User: The target is a bacterial helix-turn-helix conjugative transposon-like domain-containing protein.

Target sequence: MNRNKKSVALLPFPVIAAAAGGDTEAMCAVLKHYEGYIATLCTRTLKDDVGNTYSYVDEEMKNRLQVRLITRTLAFNVG

Starting minibinder: NNLSPREINVRFSRISVQLFEDALEIVDEEEAELEAEGDEAGLAAAEAERRVVQRIHKIFVAEDNAL

Predicted structure:
């Protein structure tokens, strides 16, 4: 019926709780989960002198957002 | 602070909105730097990126509110 309910992959509660508590393996799972979303937010489109359009990921911005994700996850209060 | 596990998952899923807002803050910083340097082409590119980021957010919100 409603195909837009295809699994938007929500992180399991145990992963969230472990990552918020500082577990490195869980934090890596959080980073991997959002990696595609972060890369999409950081994708730039530029034209060269010939007029060709190029898309690339701004690695500096990506790194900054990954740090923000870590910081926000560690600050997340599970209870 | 007695949130149920479901409420905790919902609260955490809002991190995508926070990352979107963080991305806008980074673009704000880039625009301010480009403006201070007088780099008008760079400023136009940063403003175009802001619009892309905002469009992604609208698509994400529209997907959740499809009915």
């Amino acid at each position: 019926m409603n195909r837009n309910k295809k699994s938007v992959a929500l992180l399991p509660f145990p992963v969230i709780a472990a990552a918020a508590g500082g577990d490195t393996e869980a934090m890596c799972a959080v980073l991997k989960h959002y990696e595609g979303y972060i890369a999409t937010l950081c994708t730039r489109t530029l034209k060269d002198d010939v007029g060709n359009t190029y898309s690339y990921v701004d690695e500096e911005m990506k790194n900054r957002l990954q740090v923000r994700l870590i910081t926000r996850t560690l600050a997340f209060n599970v209870g | 602070n007695n949130l149920s596990p479901r409420e905790i998952n919902v609260r955490f899923s809002r991190i995508s909105v926070q990352l979107f807002e963080d991305a806008l803050e980074i673009v704000d910083e880039e625009e301010a730097e480009l403006e201070a340097e007088g780099d008008e082409a760079g400023l136009a590119a940063a403003e175009a990126e802001r619009r892309v980021v905002q469009r992604i957010h609208k698509i994400f919100v529209a997907e959740d509110n499809a009915l």

All structures and binding changes here are computed predictions, unconfirmed by measurement.

What comes of editing the binder from I to V at position 8 and L to V at position 19?

Reply: Binder I8 rests against target F13, F76 and V78, and L19 against target Y37, I38, R68 and L69. The pair is predicted to be neutral, so the starting design remains the incumbent. V8 keeps F13 and F76 while V19 meets target L65 and L69, which may preserve enough hydrophobic contact.

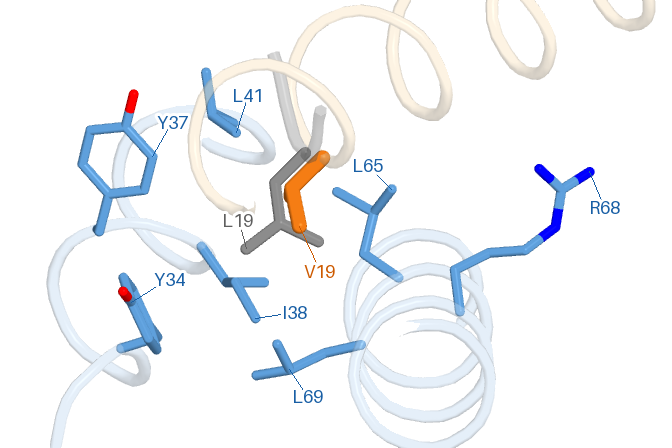
L to V at position 19, with the old side chain gray, the new one orange, and target residues including L65 and L69 blue. Dashes in these pictures mark polar contacts in a single prediction; some don't hold up in repeat predictions, and the text doesn't count them.

User: What about S to V at position 16 with E to N at position 49?

Reply: S16 touches target Y37 and shares a backbone hydrogen bond with it, while E49 forms a salt bridge with target R44. This variant is less likely to bind, by the model, and is dropped. It cannot be placed reliably on the target, so contacts cannot show which edit is responsible.

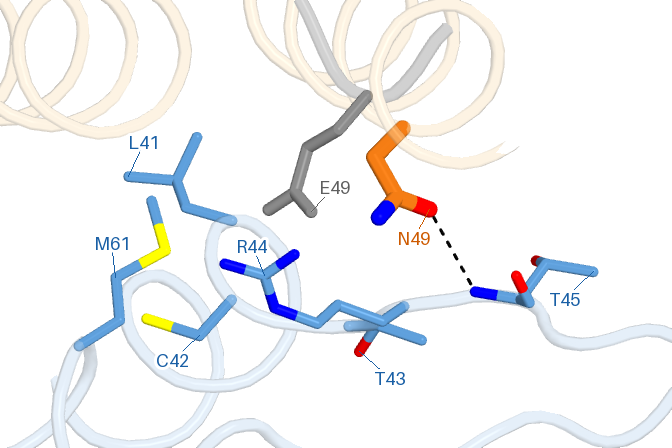
E to N at position 49, with target L41, R44 and M61.

User: And A to E at position 44?

Reply: Binder A44, in the second helix, has no consistent target contact. The score is essentially unchanged, and the incumbent stays. Glutamate finds no lasting partner either, which probably explains the indifference.

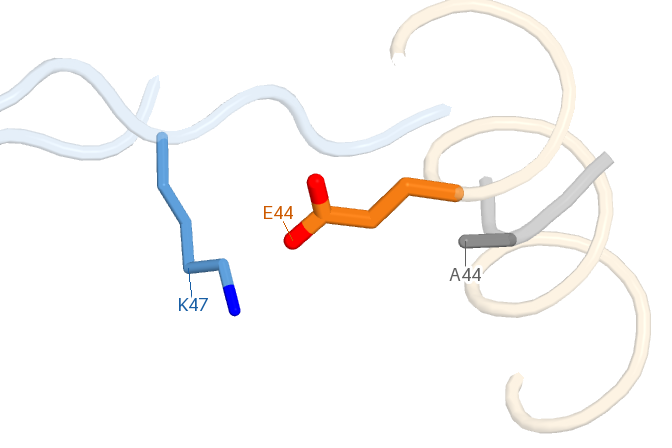
A to E at position 44, with target K47.

User: How about S to A at position 16 with E to I at position 49?

Reply: These again replace the partners of target Y37 and R44. The pair is predicted to be deleterious and is set aside. No dependable bound arrangement emerges; losing either polar side chain could be the cause.

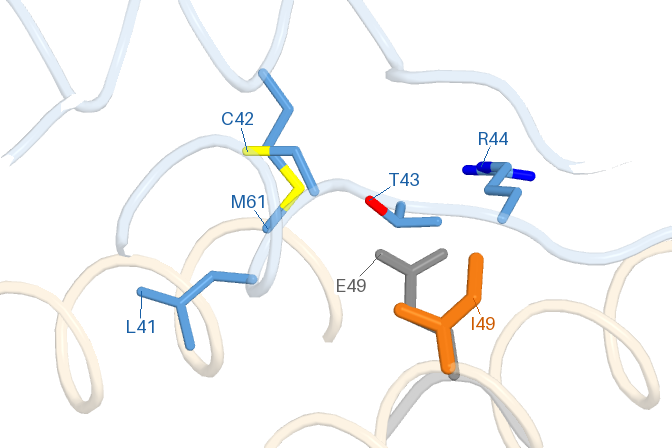
E to I at position 49, with target L41, R44 and M61.

User: What does N to A at position 9 do?

Reply: N9 lies against target I16. By the model, the variant is more likely to bind, and it becomes the incumbent. A9 only grazes target L10, L11 and I16, while binder V10 gains contact with L10. A small nonpolar residue may suit this hydrophobic patch better than a polar amide.

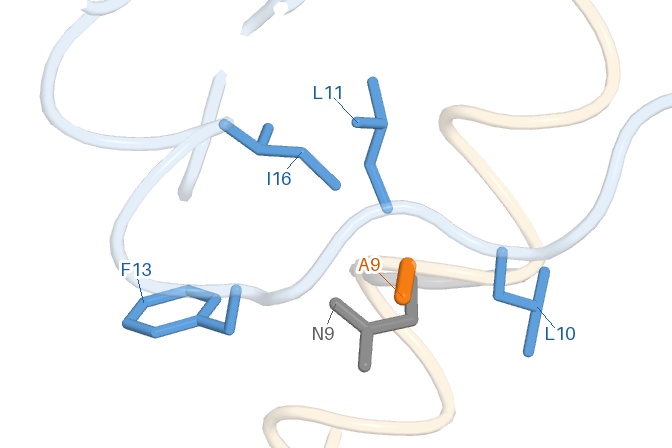
N to A at position 9, with target L10, L11, F13 and I16.

User: The next step is A to L at position 23.

Reply: In the incumbent, A23 touches target L65. The edit is predicted to be neutral and is not kept. Leucine also reaches target L41 and M61, but binder I26 loses L65, so gain and loss may cancel.

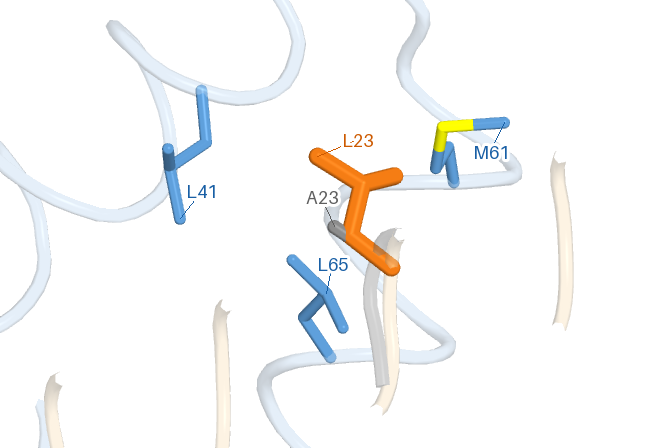
A to L at position 23, with target L41, M61 and L65.

User: And P to Q at position 5?

Reply: P5 leans on target F13. Binding is about as likely as before, by the model, so proline stays. Glutamine touches the same ring, suggesting that this contact does not require proline.

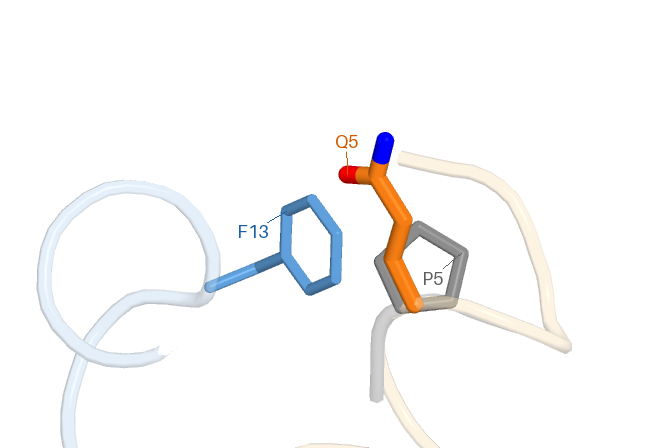
P to Q at position 5, with target F13.

User: What happens with E to K at position 30?

Reply: E30 forms a salt bridge with target R44 but sits near the negatively charged target D58. The variant is level by the score, leaving the incumbent in place. Lysine pairs with D58 and sits near R44, apparently trading one attraction and repulsion for another.

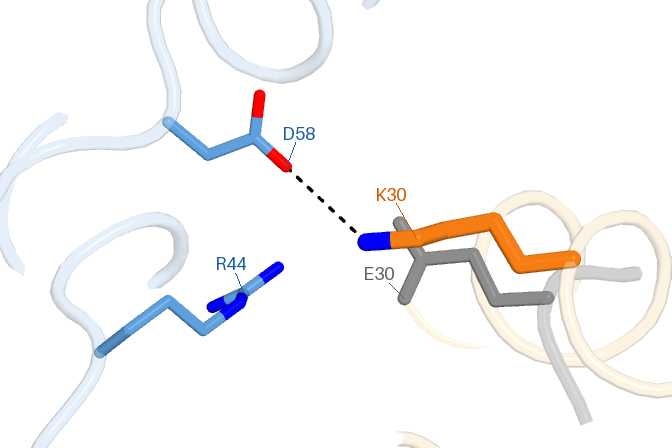
E to K at position 30, with target R44 and D58.

User: How does I to E at position 15 fare?

Reply: I15 contacts target L69 and R72. The prediction is neutral, and isoleucine is retained. Glutamate makes a backbone hydrogen bond with R72 and touches target F76, while binder S16 shifts from target Y37 to Y34. This rearrangement may offset the lost packing.

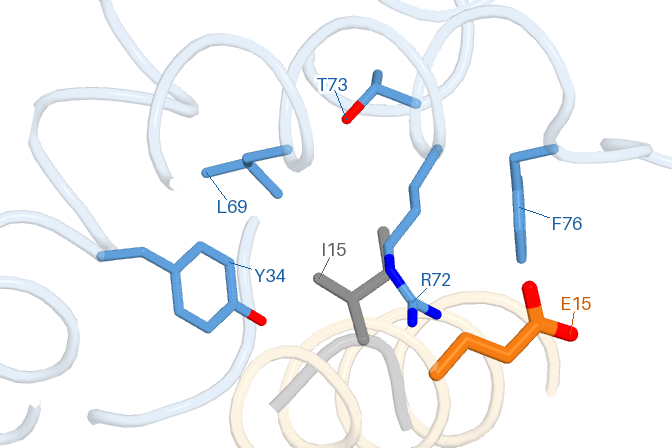
I to E at position 15, with target L69, R72 and F76.

User: What about F to V at position 12 with I to V at position 15?

Reply: F12 nestles among target L11, I16, V30, Y34, T73 and F76, and I15 meets target L69 and R72. The variant is far less likely to bind, by the model, and is discarded. It has no reliable placement. Valine probably cannot fill the ring's pocket, although this step does not separate the two edits.

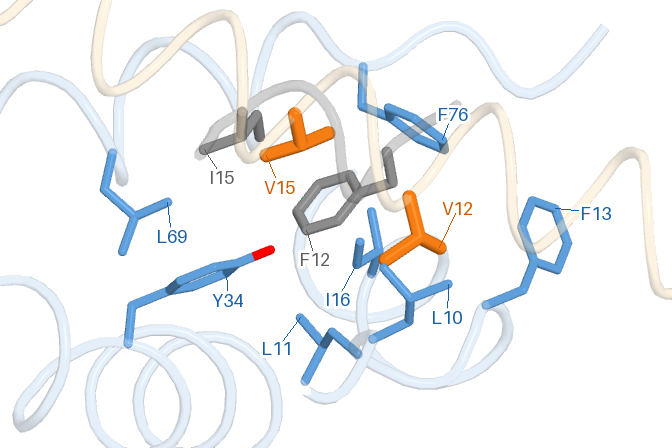
F to V at position 12 and I to V at position 15, with target L11, I16, Y34, L69 and F76.

User: And Q to K at position 18 with A to V at position 23?

Reply: Q18 touches target R72, and A23 target L65. Together the edits are predicted to be neutral, and neither is kept. K18 still meets R72, and V23 adds target L41 and M61. Binder L19 loses target R68 and binder I26 loses L65, so packing seems merely redistributed.

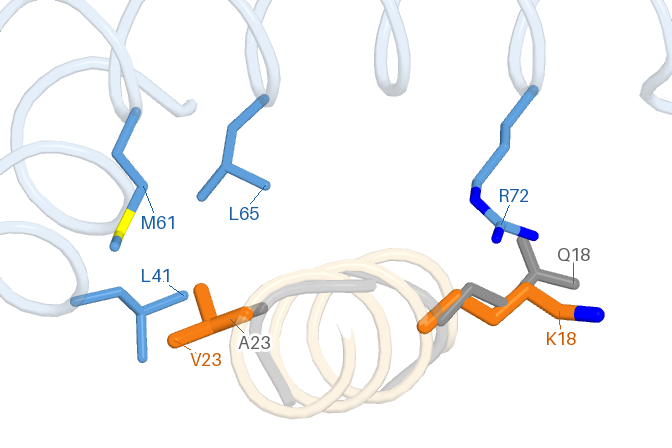
A to V at position 23 and Q to K at position 18, with target L41, M61, L65 and R72.

User: What follows from D to L at position 22 with E to H at position 49?

Reply: D22 forms salt bridges with target R68 and R72, and E49 now simply rests against target R44. This design is far superior by the score and becomes the incumbent. L22 lies along target R64, L65 and R68. H49 touches target M61 and hydrogen bonds to R44 and the backbone of target L41. Histidine may anchor the second helix, but neither edit can be credited alone.

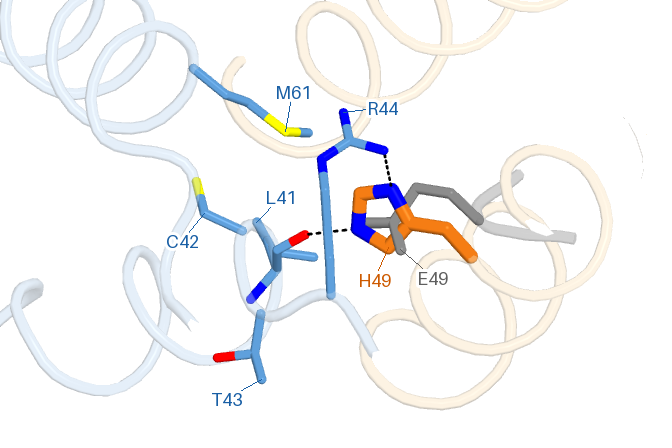
E to H at position 49, with target L41, R44 and M61.

User: How about V to L at position 53?

Reply: V53 contacts target L41. The model finds binding no more or less likely, so valine stays. Leucine keeps that contact, and gains elsewhere may be balanced by binder I56 losing target Y37 and T40.

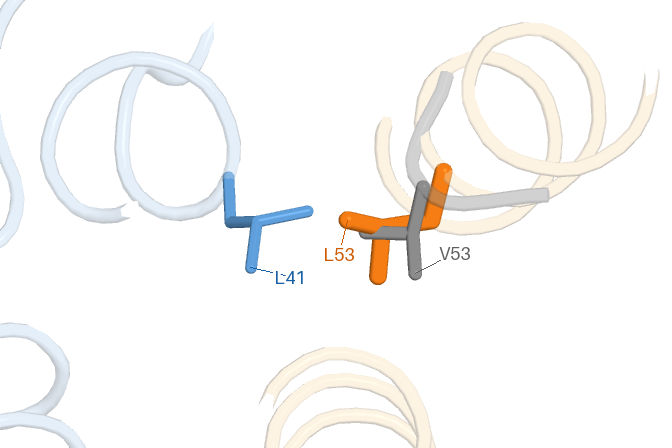
V to L at position 53, with target L41.

User: The next step is F to T at position 20.

Reply: F20 only brushes target Y37. The edit is predicted to be beneficial and joins the incumbent. Threonine meets target L41, while binder F12 gains target Y34 and binder A23 gains target L65. Removing an underused, bulky ring may let the helix settle better.

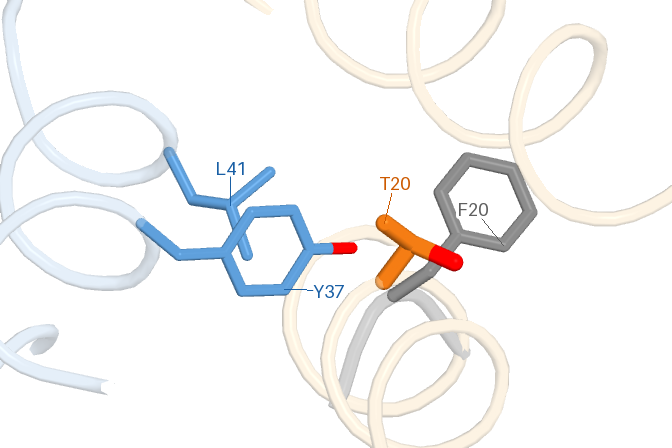
F to T at position 20, with target Y37 and L41.

User: And L to P at position 22?

Reply: L22 now sits against target L65 and R68. The result is far inferior by the score, and the incumbent stands. Proline touches both too, so the cause probably lies in the backbone: it lacks the amide hydrogen needed in the middle of a helix.

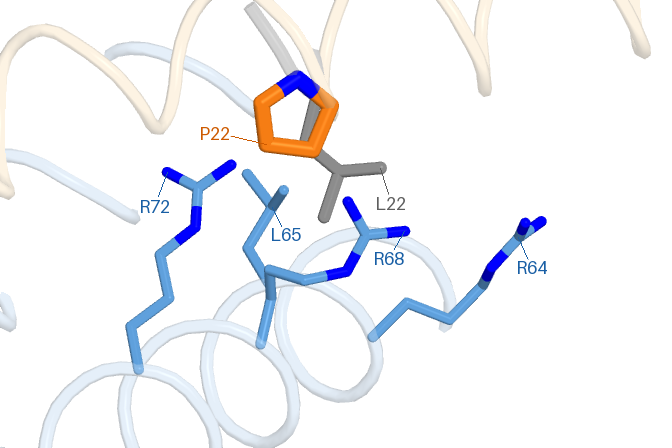
L to P at position 22, with target L65 and R68.

User: What does I to N at position 56 do?

Reply: I56 presses against target Y37 and L41. Binding becomes less likely, by the model, so isoleucine stays. Asparagine just skims target T40 and L41, and binder H49 loses its hydrogen bond to target R44. A polar amide probably covers this hydrophobic surface poorly.

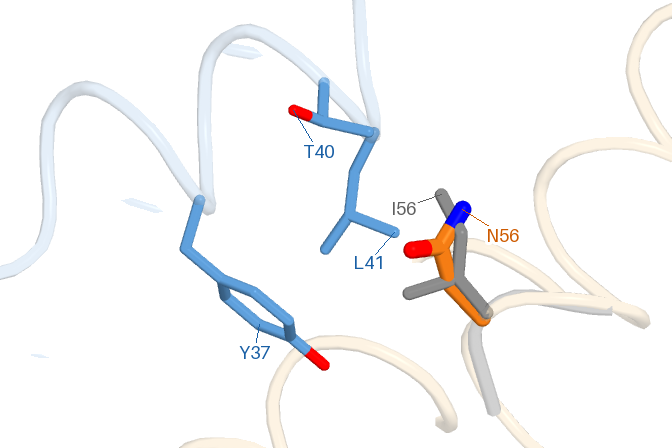
I to N at position 56, with target Y37, T40 and L41.

User: How does R to F at position 11 fare?

Reply: R11 lies against target F76. The edit is predicted to be strongly deleterious and is rejected. Phenylalanine keeps F76 and adds target I16, but binder P5, I8 and A9 lose target F13, F76 and L10, respectively. Despite new contacts from binder L3, the ring may push the start of the helix out of place.

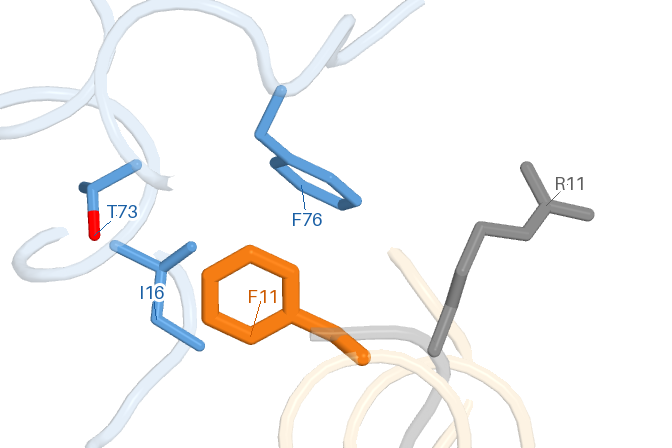
R to F at position 11, with target I16, T73 and F76.

User: What about P to V at position 5 with E to N at position 63?

Reply: P5 touches target F13, and E63 hydrogen bonds to target S7. By the score, the pair is far inferior, and it is not kept. V5 still meets F13, but N63 has no stable partner, and binder I15 loses target L69. The missing hydrogen bond is a plausible cause, though valine may contribute.

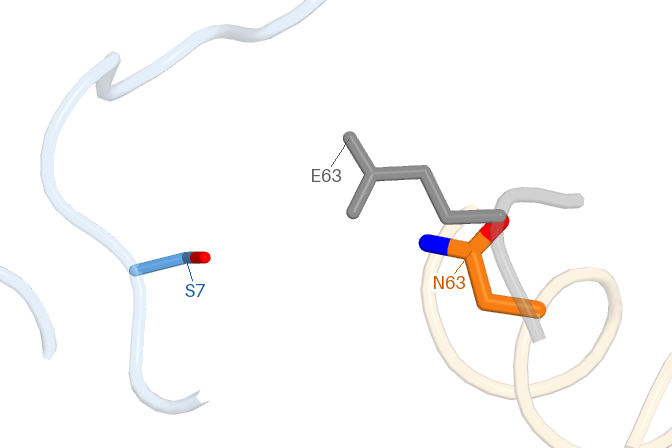
E to N at position 63, with target S7.

User: And L to D at position 22 with F to I at position 60?

Reply: L22 contacts target L65 and R68, and F60 contacts target S7, V8 and Y37. This variant is more likely to bind, by the model, and becomes the incumbent. D22 restores the salt bridges to target R68 and R72, I60 keeps only Y37, and binder T20 gains a hydrogen bond to Y37. Either charge pairing or reduced bulk could be helping.

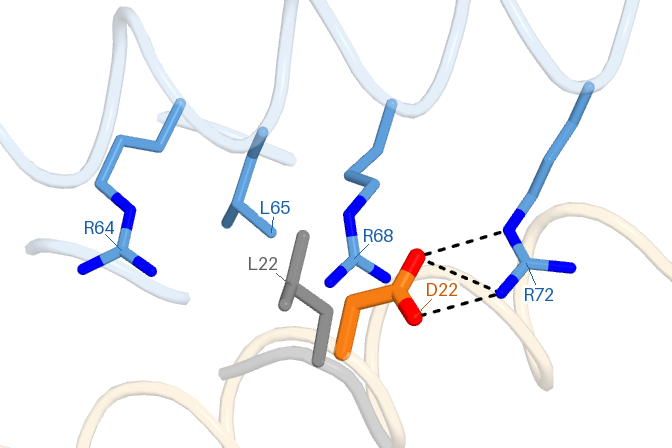
L to D at position 22, with target R68 and R72.

User: Which design is best overall?

Reply: This last incumbent, which is far superior to the start by the score and has a confidently predicted interface. It carries N to A at position 9, F to T at position 20, E to H at position 49 and F to I at position 60.

Final sequence: NNLSPREIAVRFSRISVQLTEDALEIVDEEEAELEAEGDEAGLAAAEAHRRVVQRIHKIIVAEDNAL

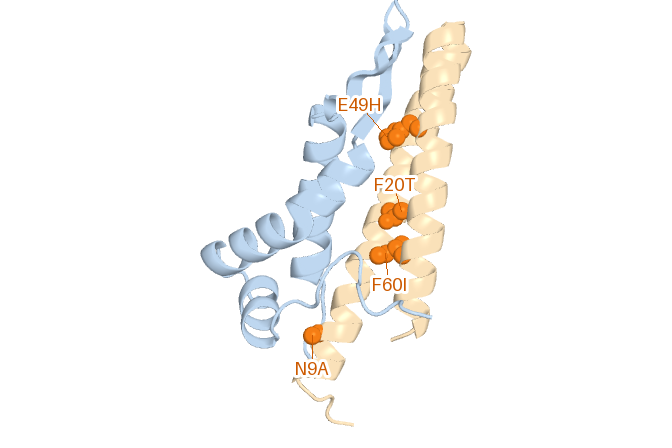
The whole final complex, with the target pale blue, the binder pale orange, and side chains that differ from the start as orange spheres.

User: What does this target want from a binder?

Reply: The predictions favor a hydrophobic face on the binder's first helix, with aromatic F12 flanked by I8, I15 and L19 and extended by A23 and I26. Small residues suit positions 9 and 20. Binder D22, E25, E29 and E30 pair with target arginines, although position 30 tolerates lysine and leucine at 22 also appears in well-ranked designs. On the second helix, the favored design sets H49 against target R44 and L41, hydrophobic I56 and I60 against target Y37, and E63 against target S7.

The predictions disfavor proline at binder position 22, phenylalanine at 11 and asparagine at 56. On the evidence of paired edits only, they also argue against shrinking binder F12 and I15, replacing S16 together with E49, and replacing P5 together with E63.